# Side-chain replacements in a minibinder designed against a CopG domain protein

The target is the ribbon-helix-helix protein CopG domain-containing protein from Enterobacterales.

Target sequence: MGTSNDHLKFFRLRIDEDIIEKINREAQIKDGMKQDLISDVADWFATQRSKGEIPPRYFASRTCAEYEGIWVRKETAKRIEELAKTDGTNASRVLYTALARYVEKK

Starting binder sequence: QSEREVMVEAVRRAAEDIRELRENGELNLETKSRAYSKAFDYVKEELGLDDEEFEDLQSIASAAIDLVVDEGMDADEAMERVAEEFQ

This is the structural model for those sequences.
Amino acid sequence: MGTSNDHLKFFRLRIDEDIIEKINREAQIKDGMKQDLISDVADWFATQRSKGEIPPRYFASRTCAEYEGIWVRKETAKRIEELAKTDGTNASRVLYTALARYVEKK
Amino acid sequence: QSEREVMVEAVRRAAEDIRELRENGELNLETKSRAYSKAFDYVKEELGLDDEEFEDLQSIASAAIDLVVDEGMDADEAMERVAEEFQ
């Protein structure tokens, strides 16, 4: 059923190792799928942006960080892509900032 | 080589890799990720793009590969469809 993965969209971005480790750990603790957690984080960020709770400021990932491939629900990806267009940036930077902000608030 | 020709070739290569993985029973999110990433490397290298320049094309490349892989669309047609969506 979910094995087709046609409901997911692929993104590749450079992510700091400590951020990805925290995401991986939280997914394990919740006994959930990493892509669902990442999608939930992205949805949270988009919602906070629409409410004005988070400013339209986007972080650049470090060029020395390794590429990480991530999968995001297609509906979430659309929200992220629309937000990136509105805020004059790209989807990878929005996703990176969402993950960084999420980890920061913990 | 034009940007369009490079993108179409990258999409075609990714779709071929994924079809082989599926036929061999090796397709999962990890192996699929590698196929997309390999295609992204091809585009970046062939067009001489830095990370930021490629990130602007990433959404297009990903969507086009999805159309070929998930819907069986021809790579040229997939690129045309996605390019119209981003205009």

None of these binders has been made or assayed; all structures and binding outcomes are predictions.

## 1. E55V and S62E

In binder helix 3, E55 hydrogen-bonds to target N90 and rests against S92, while S62 hydrogen-bonds to the target's F10 backbone. Together, E55V and S62E are predicted to be severely damaging, so the starting design remains the parent sequence. No reliable complex emerges. Glutamate may fit poorly beside the target strand, but either replacement could be responsible.

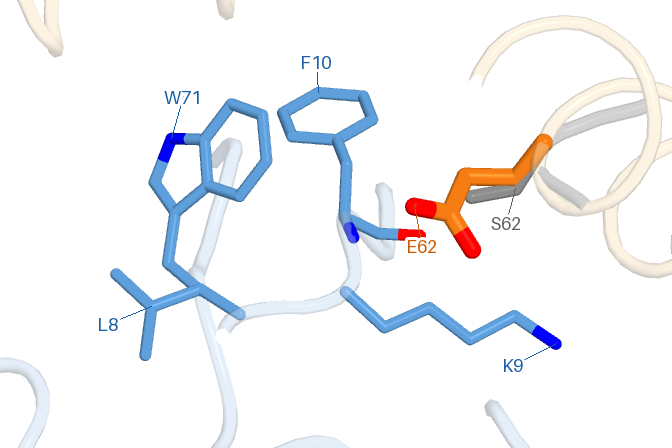
S62E overlaid on the parent pose near target L8, K9, F10 and W71, with the old side chain gray, the new one orange and target residues blue. These views use one predicted model apiece and draw its polar contacts as dashes; a bond that most other predictions lack is treated as absent in the text.

## 2. S37N, D51E and D56E

Binder S37, in helix 2, hydrogen-bonds to target R12. In helix 3, D51 forms a salt bridge with target R14 and a hydrogen bond with Y67, and D56 grazes target N90. The variant is predicted to bind worse and is dropped. N37 lies against target F10 instead, E51 keeps only the R14 interaction, and E56 has no stable partner. The lost hydrogen bonds may explain the decline.

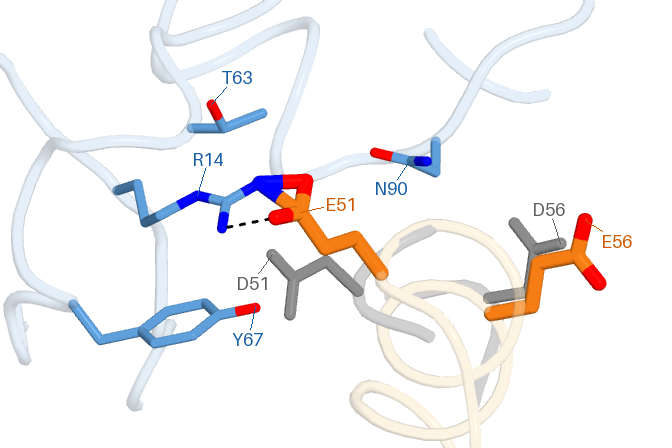
D51E and D56E with target R14, T63, Y67 and N90.

## 3. S59D

Binder S59, in helix 3, hydrogen-bonds to target E81. With S59D, predicted affinity decreases sharply, and the parent sequence stands. The binder cannot be placed with confidence. The short aspartate may hold its negative charge near E81 without reaching a compensating partner.

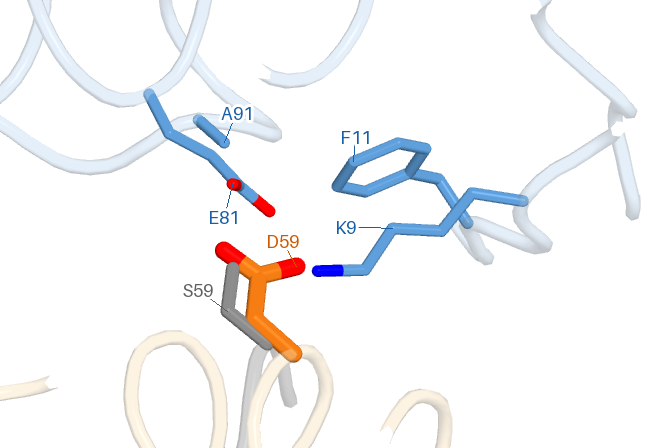
S59D overlaid on the parent pose, with target K9, F11, E81 and A91.

## 4. K44E, E55L and S59E

Binder K44, in helix 2, hydrogen-bonds to target Y67 but sits near the similarly charged R14. Binder E55 contacts target N90 and S92, and S59 bonds to target E81. This variant is predicted to bind better and becomes the parent sequence.

E44 keeps the Y67 bond and forms a salt bridge with target R12, while L55 leans on N90. E59 hydrogen-bonds to the target backbone at A91 and S92, perhaps reaching where aspartate cannot. Elsewhere, binder D66 pairs with target K9, and binder Q58 loses its contacts with F11 and S92. Better charge matching plausibly contributes, although no replacement is isolated.

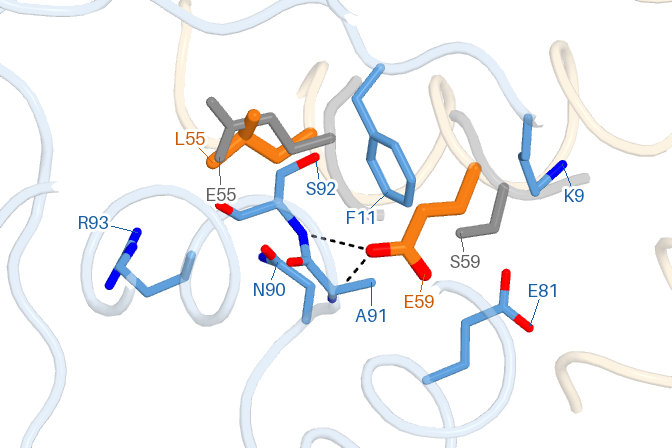
S59E and E55L with target residues including E81, N90, A91 and S92.

## 5. D70E

Binder D70, in helix 3, forms a salt bridge with target K74. Lengthening it to glutamate is predicted to be advantageous, and D70E is carried forward. E70 keeps the bridge and also presses against target D6. The added packing may outweigh the repulsion between these two acids.

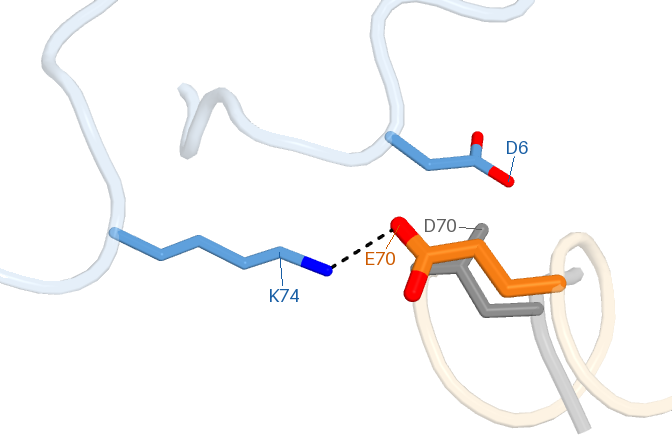
D70E with target D6 and K74.

## 6. E85Y

Binder E85, in helix 4, has no persistent target contact. E85Y is predicted to be tolerated, without a clear gain, and is not adopted. The tyrosine only brushes target K85, probably too lightly to matter.

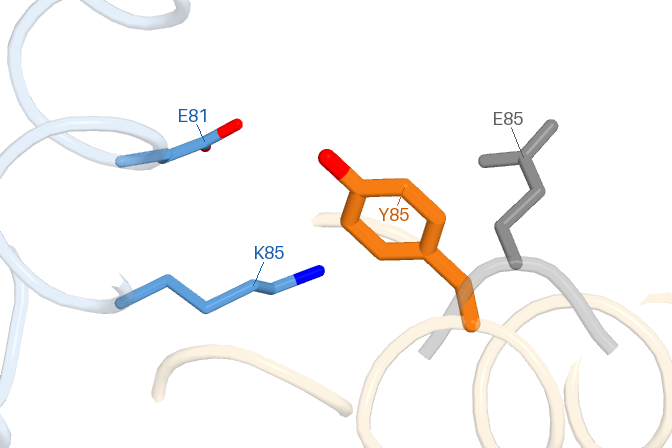
E85Y with target E81 and K85.

## 7. F40Q and E59V

Binder F40, in helix 2, lies against target F10 and R12. Binder E59 touches target A91 and bonds to its backbone, close to the acidic E81. The variant is predicted to bind far worse and is discarded. It yields no dependable bound structure. Loss of aromatic packing, of the backbone bond, or of both could account for this.

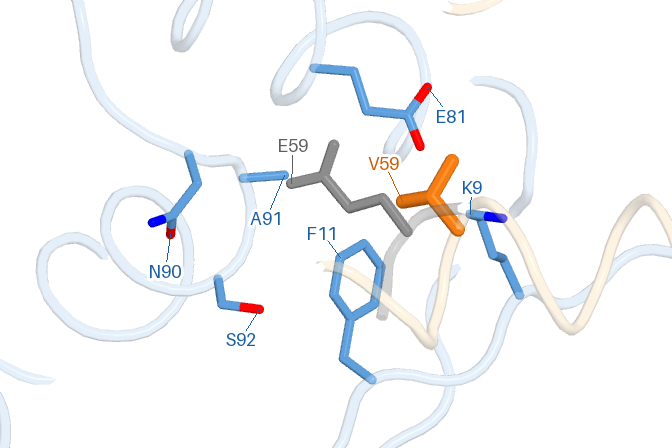
E59V overlaid on the parent pose, with target residues including E81, A91 and S92.

## 8. S33G

Binder S33, in helix 2, touches target F10 and hydrogen-bonds to W71. Predicted affinity is essentially unchanged by S33G, and the parent sequence is retained. Glycine scarcely meets either ring, but new hydrogen bonds may compensate, linking the binder's L29 backbone to W71 and binder S37 to target R12.

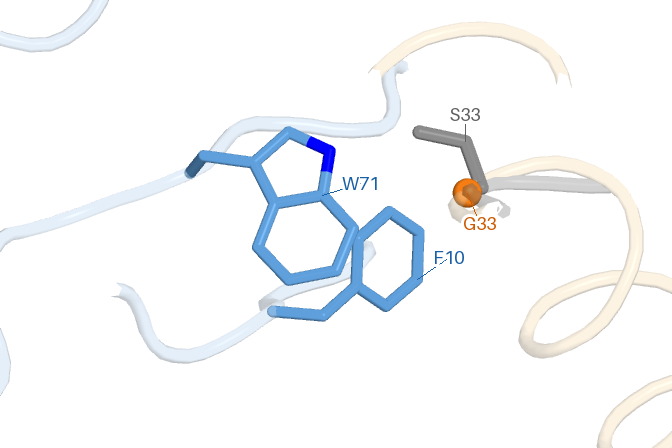
S33G with target F10 and W71.

## 9. S33G, E44K and S62T

Binder S33 contacts target F10 and W71, E44 engages target R12 and Y67, and S62 bonds to the F10 backbone. The three replacements are predicted to be neutral together and are not kept.

G33 again makes only glancing contact, with binder L29 bonding to W71. K44 retains Y67 but exchanges the salt bridge for proximity to target R14, and T62 trades its hydrogen bond for packing against target K9. Binder S37 also loses its backbone bond to R12. The contacts do not explain why these losses cost so little.

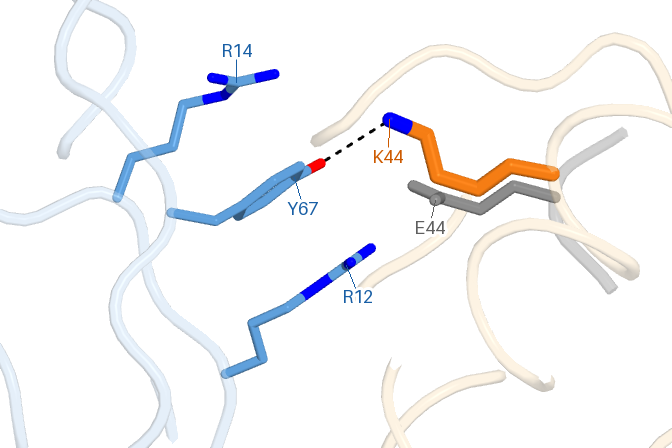
E44K with target R12, R14 and Y67.

## 10. F40D and Q58E

Binder F40 covers target F10 and R12, while Q58, in helix 3, rests on R12 and bonds to its backbone. Predicted affinity decreases steeply, and neither replacement is retained. No credible binding geometry remains. Aspartate probably suits the aromatic contact poorly, and glutamate lacks glutamine's side-chain hydrogen-bond donor, but their effects cannot be separated.

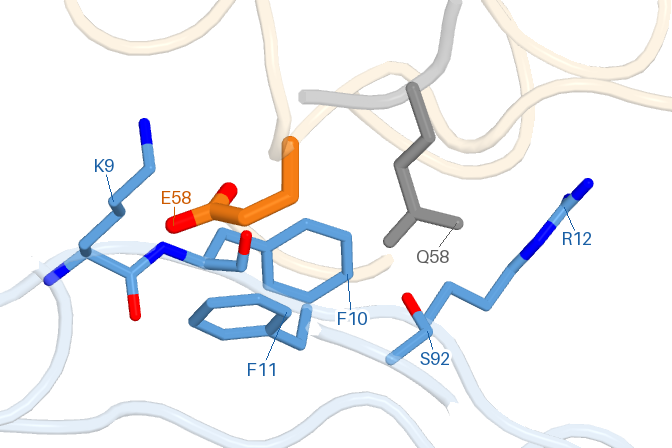
Q58E overlaid on the parent pose, with target K9, F10, F11, R12 and S92.

## 11. L27G, Y36I and D41G

Binder L27 occupies a loop without lasting target contact. In helix 2, Y36 lies against target F10 and W71, and D41 forms a salt bridge with target R12. The combination is predicted to be highly damaging and is set aside. Its bound arrangement is uncertain. Losing the ring and the charge may remove important anchors, and the glycines could also loosen the fold.

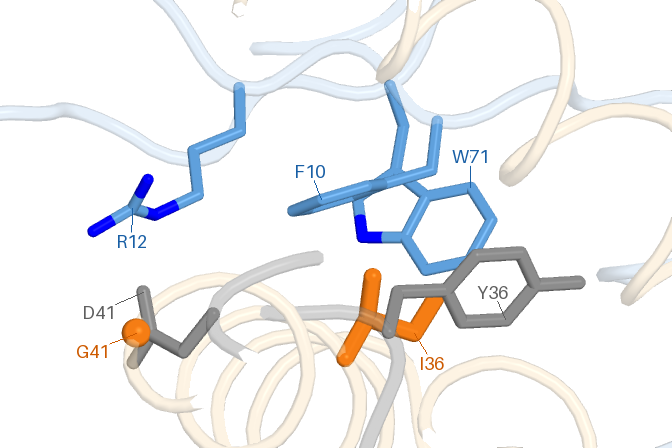
Y36I and D41G with target F10, R12 and W71.

## 12. D51S and A63T

In binder helix 3, D51 pairs with target R14 and hydrogen-bonds to Y67, while A63 just reaches target K9. Predicted affinity increases, and both replacements enter the parent sequence. S51 hydrogen-bonds to R14 and nestles against both R14 and Y67, and T63 gains a hydrogen bond to K9. Small hydroxyl side chains appear to suit these basic strand residues, although either replacement could supply the gain.

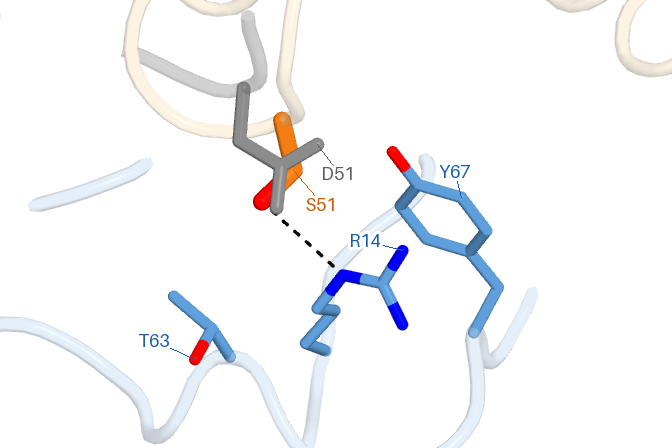
D51S with target R14, T63 and Y67.

## 13. E85Y

In the current parent sequence, binder E85 lightly touches target K85. E85Y leaves predicted binding about the same and is not carried forward. The tyrosine finds no steady partner, and binder S51 loses its packing against target R14, apparently at little cost.

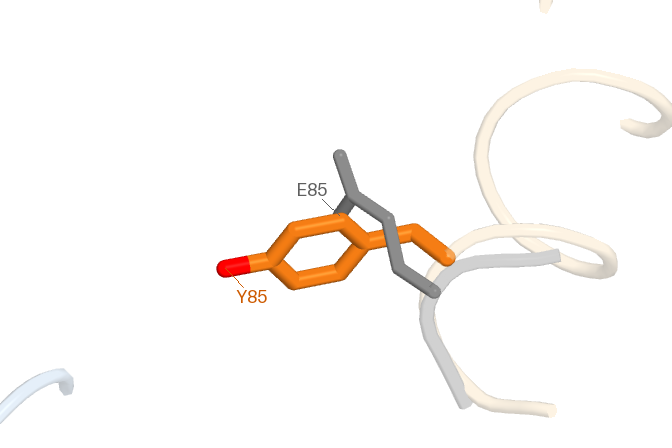
E85Y, with no target residue close enough to draw.

## 14. L29A and E44F

In binder helix 2, L29 sits against target N5, L8 and W71, while E44 bonds to target R12 and Y67. The variant is predicted to bind much worse, leaving the parent sequence in place. No convincing complex is obtained. Alanine may leave a hydrophobic gap, and phenylalanine cannot make the Y67 hydrogen bond that both lysine and glutamate provide.

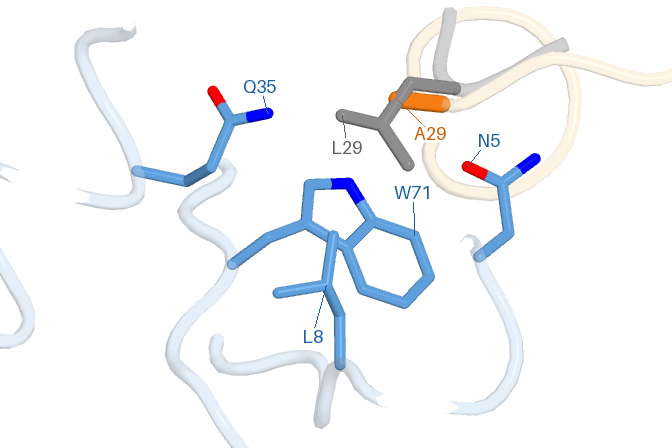
L29A overlaid on the parent pose, with target N5, L8, Q35 and W71.

## 15. E16A

Binder E16, in helix 1, makes no sustained contact with the target. E16A is predicted to be tolerated but is not adopted. Alanine likewise stays off the interface, which probably explains the lack of effect.

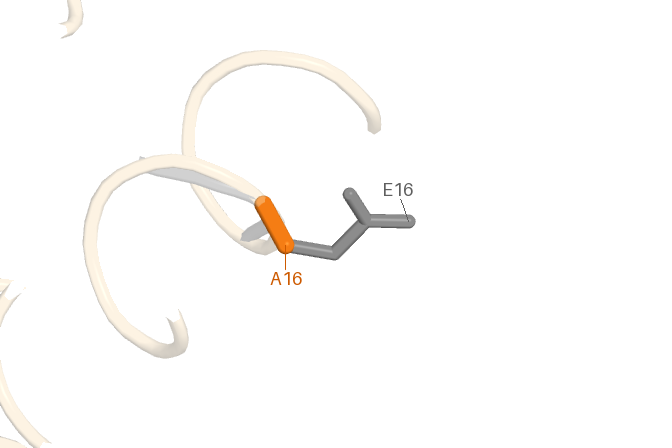
E16A, with no target residue near enough to show.

## 16. Q1M and E85Y

Q1, at the binder's N-terminus, has no regular target partner, and binder E85 skims target K85. Predicted affinity holds level, so the parent sequence is kept. M1 remains unengaged and Y85 only grazes K85, suggesting that both positions are peripheral.

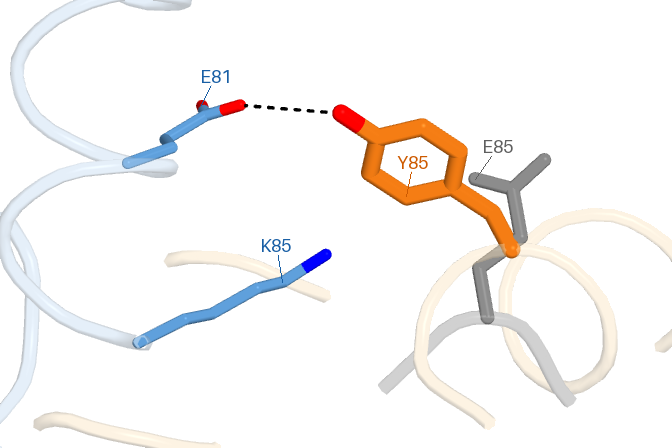
E85Y with target E81 and K85.

## Final design and target preferences

The best design is variant 12, which carries K44E, D51S, E55L, S59E, A63T and D70E. It is predicted to bind far better than the starting design, with a confidently modelled interface.

Final binder sequence: QSEREVMVEAVRRAAEDIRELRENGELNLETKSRAYSKAFDYVEEELGLDSEEFLDLQEIASTAIDLVVEEGMDADEAMERVAEEFQ

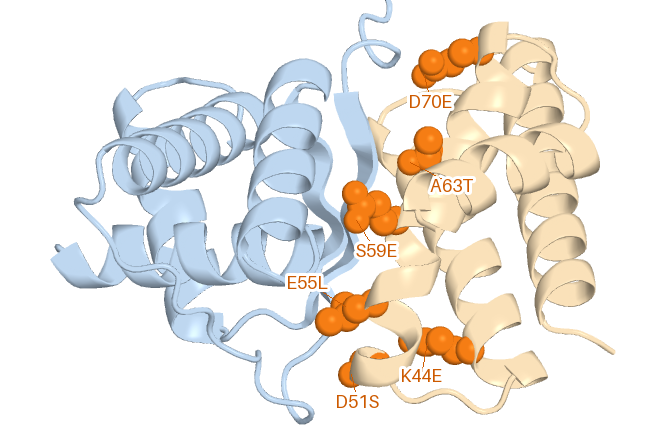
The final complex, with the target pale blue, the binder pale orange and side chains that differ from the start as orange spheres.

The predictions favor large hydrophobic or aromatic side chains on binder helix 2, where L29, Y36 and F40 cover target L8, F10 and W71. Binder D41 and E44 complement target R12, although lysine at position 44, which also bonds to target Y67, is tolerated in combination.

On helix 3, the favored binder uses Q58 and S62 to hydrogen-bond to the target strand backbone, and the hydroxyls of S51 and T63 to engage target R14 and K9. Binder L55 and E59 rest on target N90 and A91, while binder E52 and E70 pair with target R93 and K74. Only D70E is isolated as a predicted gain.

The predictions argue against aspartate at binder position 59. Less directly, because the evidence comes from combined replacements, they disfavor shrinking L29 or Y36, making F40 polar, stripping the polar groups from positions 41, 44 or 59, and placing glutamate at 58 or 62. The replacements tried at binder positions 1, 16 and 85 make little predicted difference.